Designing a minibinder for a DUF6944 family repetitive protein from Bacillaceae

Target sequence: MDIKNKEKEQVLSEREEVIIKLEKQIAIGLWIQAVGQLIELVSLYRLNLISDEEEPMIEKQFLTGASLQTIGTFLEAIGVTEEIGIDSSEISLGAQRLAVTGDWLQALGTILEAVTGSEIIKENANLFVP

Starting binder sequence: NERKEPIKFRIDLKYGVIDLLNEMIDDLDDDDEEDRAEKRFLASLIDRLYVRIAILEELLAAEEEADEDDD

Computed backbone of the complex, before any changes:
Amino acid sequence: MDIKNKEKEQVLSEREEVIIKLEKQIAIGLWIQAVGQLIELVSLYRLNLISDEEEPMIEKQFLTGASLQTIGTFLEAIGVTEEIGIDSSEISLGAQRLAVTGDWLQALGTILEAVTGSEIIKENANLFVP
Amino acid sequence: NERKEPIKFRIDLKYGVIDLLNEMIDDLDDDDEEDRAEKRFLASLIDRLYVRIAILEELLAAEEEADEDDD
Repeated sequence: MDIKNKEKEQVLSEREEVIIKLEKQIAIGLWIQAVGQLIELVSLYRLNLISDEEEPMIEKQFLTGASLQTIGTFLEAIGVTEEIGIDSSEISLGAQRLAVTGDWLQALGTILEAVTGSEIIKENANLFVP
Repeated sequence: NERKEPIKFRIDLKYGVIDLLNEMIDDLDDDDEEDRAEKRFLASLIDRLYVRIAILEELLAAEEEADEDDD
């Protein structure tokens, strides 16, 4: 009886360690995505700054959408990271609110990016896409 | 419980964006080269959202397993 109870407790503890490791891996993946999006955003901003052509408002709106998405991705990554292995309801609630706020920004940014990016494609008609 | 509801909401939000993007794709003409390029761009945004949904579903499954002992 006692041996079976200790084995059950040990198995549950091992599951918790696996879950925490998976949560850490997920957080690392989100941070990689966030850094990648930031690099892309900075590159797009630099291209916009060095252009001699008149910048249509639609391209600025596209950059705004990409910026919101990038900010939202960072907030999501921070929130997921703060929640790893935490049992405190106050800390967990704050981390969850941050992640939800980040996902709202991602959603709004993605919608703006989609609408403005589609307009840019239609105006340029430069369609070398694999 | 407390962790699961925000995760479910975040998944639902991403599906809502996917639905909007699919509506934009449905308006496009496959015979038009510009519309095909626009489809590929919108599809890339949808693919990114699905990858993030898969991540959130793994988090949700982990939270559901943690709660099985607490009826």

All structures and outcomes here are computed predictions, judged at the binding interface, and none is measured.

Trial 1. The change is F to Q at position 41, in the binder's second helix, where the ring packs against target F62, E113, A114, G117 and I121. This binder is predicted to bind far more weakly than the baseline, the starting design, which stays. Q41 only hydrogen-bonds to the backbone of target E113, and binder R48 loses its salt bridge to that residue. A polar amide is probably a poor substitute for a ring on this largely nonpolar patch.

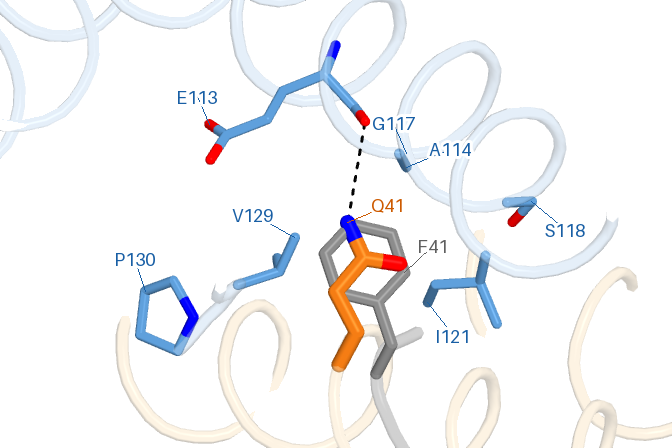
F to Q at position 41 near target E113, A114, G117 and I121, with the old side chain gray, the new one orange and target residues blue. Dashes in these pictures mark polar contacts in a single prediction; the text counts only contacts that most of the models share.

Trial 2. Four changes come together: E to N at position 2, R to N at 3, M to I at 24 and E to W at 38. Binder E2 has a backbone hydrogen bond with target Q96, R3 a salt bridge with target E83, M24 a contact with target A114, and E38 a hydrogen bond with target S118. The set likely makes a much looser binder and is dropped. No reliable complex emerges. Losing the salt bridge or adding a bulky indole could be responsible, but neither is isolated.

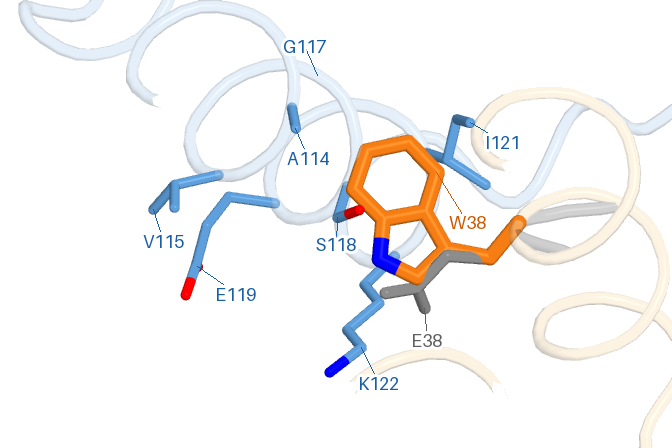
E to W at position 38, overlaid on the baseline pose, near target S118, I121 and K122.

Trial 3. The change is R to V at position 52, in the second helix, where arginine hydrogen-bonds to target Q33, Q37, T73 and Q106. The predicted effect on affinity is detrimental, so R52 stays. Valine only grazes target L30, Q33, E76 and Q106, and nearby salt bridges rearrange. A short, nonpolar side chain seems ill suited to this polar cluster.

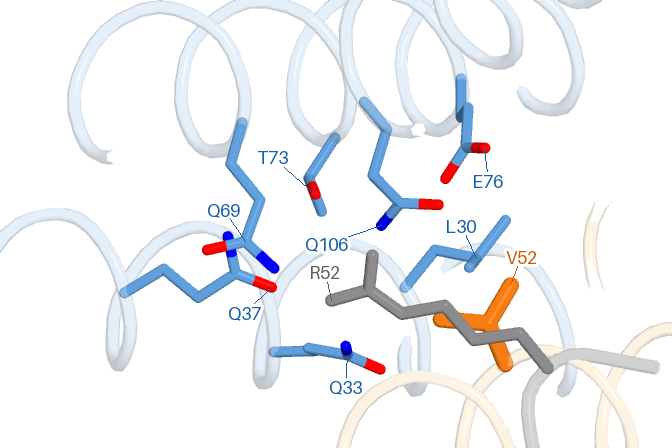
R to V at position 52 among target Q33, Q37, T73 and Q106.

Trial 4. The change is R to K at position 48, where the second-helix arginine hydrogen-bonds to target Q69 and forms a salt bridge with target E113. For this variant, predicted affinity rises, and it becomes the baseline. K48 pairs with target E40 instead, while binder K14 gains a salt bridge to target E76. The charge is conserved, so the benefit may come from a slimmer side chain reaching a better-placed partner.

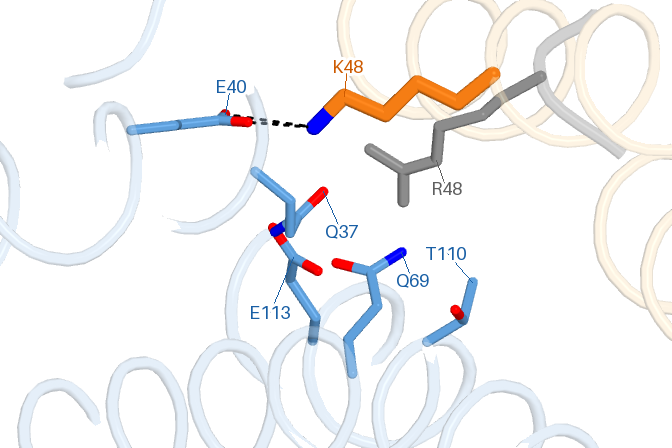
R to K at position 48 with target E40, Q69 and E113.

Trial 5. The changes are P to S at position 6, E to F at 38, F to Y at 41 and S to D at 44. Binder P6 rests on target Q96, E38 bonds to target S118, F41 covers the patch around target A114, and S44 brushes target P130. The computed verdict is a badly impaired binder, which is set aside. Its placement is uncertain. A hydroxyl on the nonpolar patch or a lost bond to target S118 might hurt, but the effects cannot be separated.

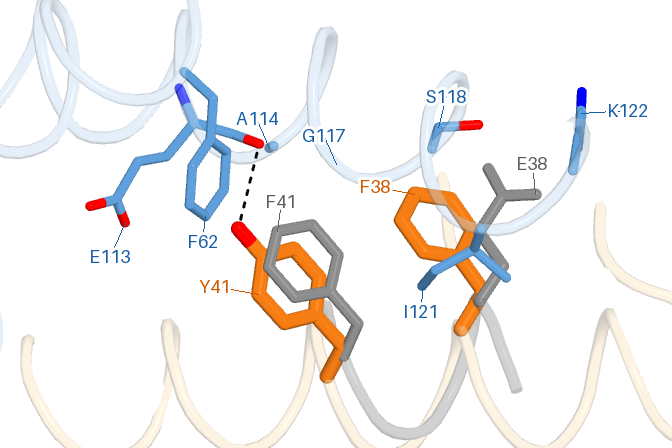
F to Y at position 41 and E to F at 38 near target F62, A114, S118 and I121.

Trial 6. The change is E to S at position 2, in the binder's opening loop, which now has only slight contact with target Q96. This binder is predicted to bind about as strongly as the baseline, so E2 stays. Serine makes equally little contact, suggesting that this position contributes little.

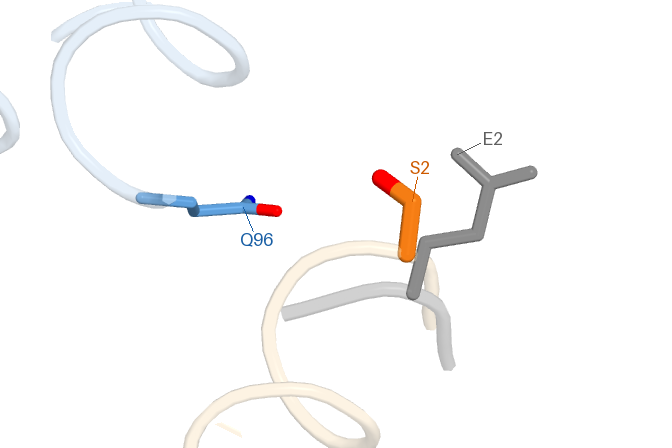
E to S at position 2 beside target Q96.

Trial 7. The change is R to Q at position 52, where the baseline's arginine hydrogen-bonds to and packs against target Q106. It likely makes a looser binder and is not kept. Yet Q52 bonds to target Q33, Q37, T73 and Q106, so hydrogen bonding does not explain the result. Both glutamine and valine lack arginine's length and positive charge, which may matter with target E76 nearby.

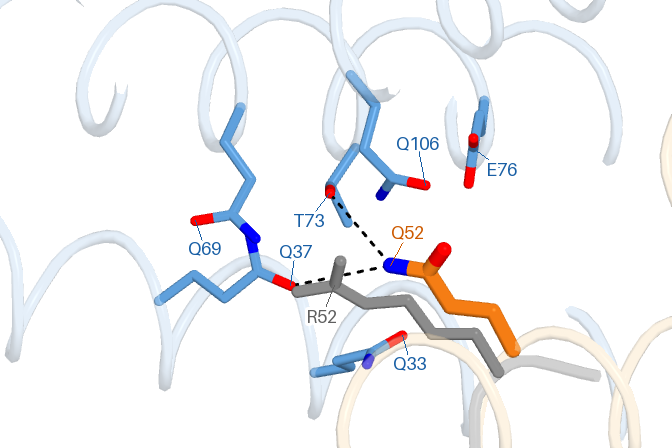
R to Q at position 52 among target Q33, Q37, T73, E76 and Q106.

Trial 8. The change is L to M at position 20, where the first helix packs against target I111. No real effect on affinity is expected, and L20 stays. Methionine makes the same contact, so either of these similarly sized nonpolar side chains appears to serve.

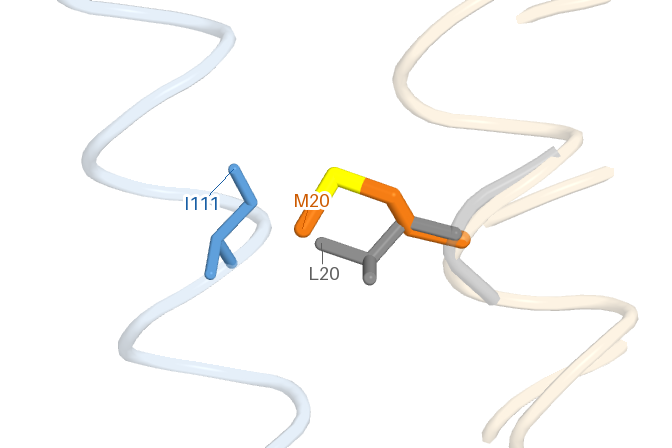
L to M at position 20 beside target I111.

Trial 9. The change is R to N at position 10, in the first helix. The arginine forms salt bridges with target E76 and D103 and lies against target A99 and V100. Predicted affinity falls sharply, and R10 stays. This single change leaves no dependable binding pose, probably because short, neutral asparagine can neither pair with both acids nor supply arginine's packing.

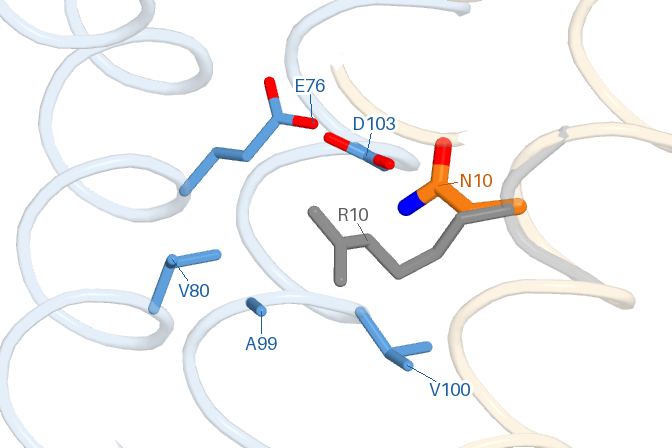
R to N at position 10, overlaid on the baseline pose, near target E76, V100 and D103.

Trial 10. The changes are P to Y at position 6, V to Y at 17, L to M at 59 and A to H at 66. Binder P6 contacts target Q96, V17 target A107 and T110, and L59 target I26 and V80, while A66 grazes target I19. The prediction is a severely impaired binder, and the baseline stands. The complex cannot be modelled with confidence. Tyrosine may be too large for the space valine fills, though any of the four could contribute.

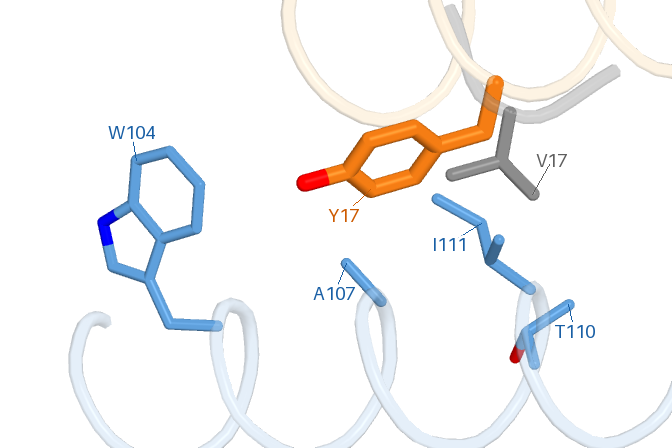
V to Y at position 17 near target W104, A107, T110 and I111.

Trial 11. The change is P to N at position 6, early in the first helix, where proline packs against target Q96. This binder is predicted to bind more strongly and becomes the baseline. N6 keeps the packing and adds a hydrogen bond to the backbone of target Q96, while binder A66 now packs on target I19. The amide likely helps by donating a bond that proline cannot.

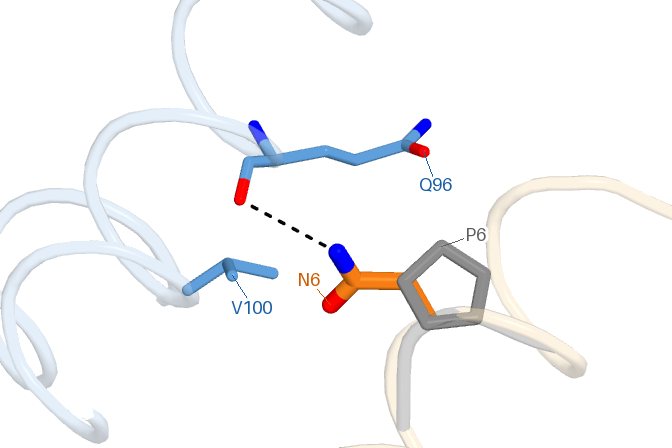
P to N at position 6 with target Q96 and V100.

Trial 12. The change is F to Y at position 9, where the first helix meets target W104. It likely makes the binder neither tighter nor looser, so F9 stays. Y9 packs on target V100 and hydrogen-bonds to target W104, while binder E65 loses a backbone hydrogen bond with target R15. Gains and losses may cancel, and either ring appears acceptable.

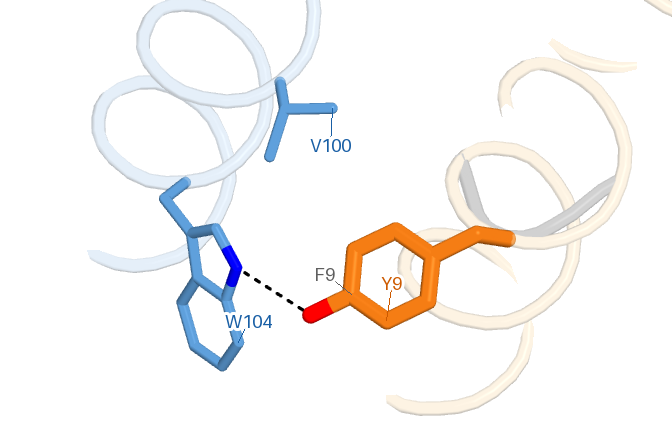
F to Y at position 9 with target V100 and W104.

Trial 13. The change is again E to S at position 2, where glutamate still just brushes target Q96. The expected effect on affinity is negligible, and E2 stays. This time serine hydrogen-bonds to target Q96, but a bond from a presumably mobile chain end seems to be worth little.

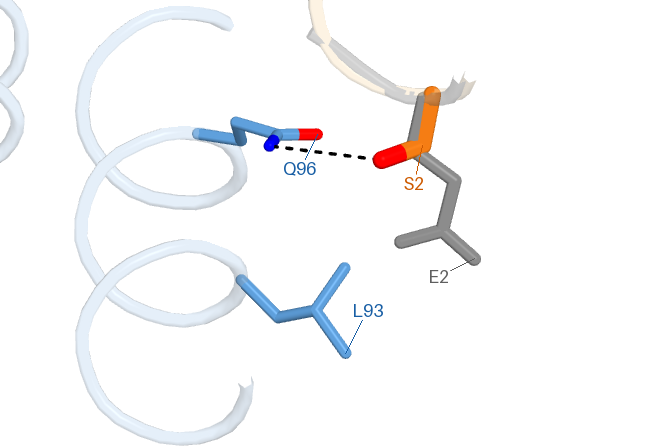
E to S at position 2 with target L93 and Q96.

Trial 14. The changes are L to S at position 13, K to D at 14, V to T at 17 and A to E at 62. Binder L13 and V17 pack along the target from D103 to I111, K14 forms salt bridges with target E76 and D103, and A62 lightly touches target I19, E23 and I26. Predicted affinity drops steeply, and the variant is discarded. No trustworthy pose results. The set removes nonpolar packing and puts acids near target acids, either of which could be costly.

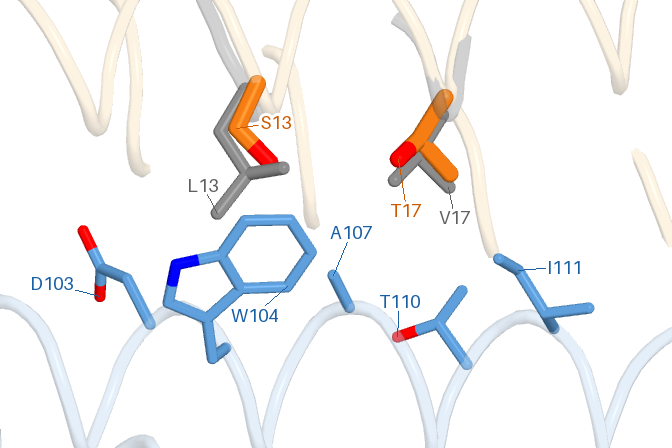
L to S at position 13 and V to T at 17, overlaid on the baseline pose, near target W104, A107 and I111.

Trial 15. The changes are E to F at position 2, E to A at 58, L to H at 59 and A to V at 62. Binder E2 grazes target Q96. In the second helix, E58 and L59 pack on target I26, L59 also on target V80, and A62 sits loosely by target I19, E23 and I26. The computed verdict is an improved binder, and all four changes enter the baseline. V62 packs on target L22, H59 keeps leucine's partners, and F2 and A58 make little contact. Binder R52 gains a hydrogen bond to target Q69, while K14 loses its bridge to target E76. Better nonpolar filling by valine is a plausible reason, but no change is isolated.

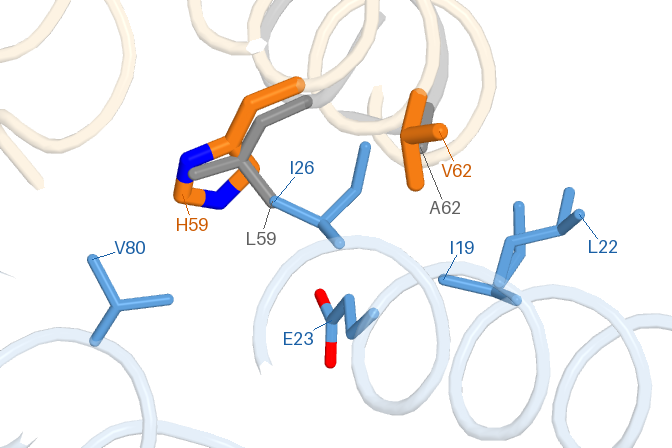
L to H at position 59 and A to V at 62 with target L22, I26 and V80.

Trial 16. The changes are R to A at position 10, K to I at 14, F to W at 41 and L to F at 45. Binder R10 pairs with target E76 and D103, and K14 with D103, while F41 and L45 pack around target A114. This binder is predicted to bind far more weakly and is not kept. Its position on the target is unresolved. Losing R10 fits trial 9, though losing K14 or crowding in larger rings may also matter.

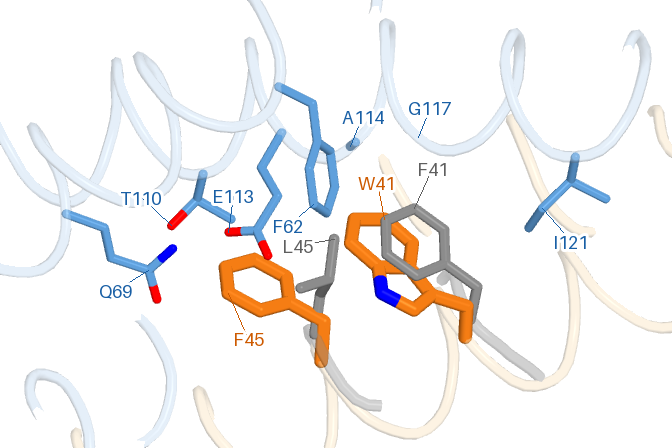
F to W at position 41 and L to F at 45, overlaid on the baseline pose, near target F62, T110, A114 and I121.

The best design overall comes from trial 15 and is predicted to bind far better than the start. It carries F2, N6, K48, A58, H59 and V62.

Final binder sequence: NFRKENIKFRIDLKYGVIDLLNEMIDDLDDDDEEDRAEKRFLASLIDKLYVRIAILEAHLAVEEEADEDDD

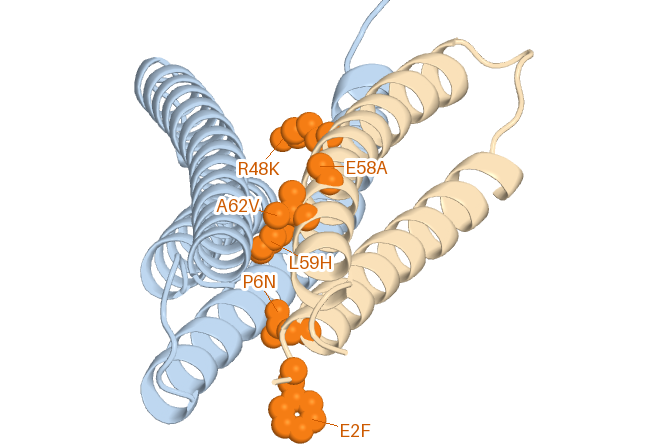
The final complex, with the target pale blue, the binder pale orange and side chains that differ from the start as orange spheres.

The predictions favor a binder that meets the target's acids with positive charge and its nonpolar patches with well-fitted side chains. Single changes give the firmest evidence: arginine at binder position 10 for target E76 and D103, phenylalanine at 41 for the patch around target A114, arginine at 52 for the glutamine-rich cluster, lysine at 48 for target E40, and asparagine at 6 for the backbone of target Q96.

Binder K14 beside target D103, and nonpolar L13, V17, L45 and V62, also carry the modelled interface, though they are varied only in groups. Position 9 accepts F or Y, position 20 accepts L or M, and position 2 seems to matter little. The predictions argue against short, neutral replacements at 10 and 52 and against trading the ring at 41 for a polar amide. More tentatively, they disfavor acids facing target acids and bulkier rings at 17, 38, 41 and 45.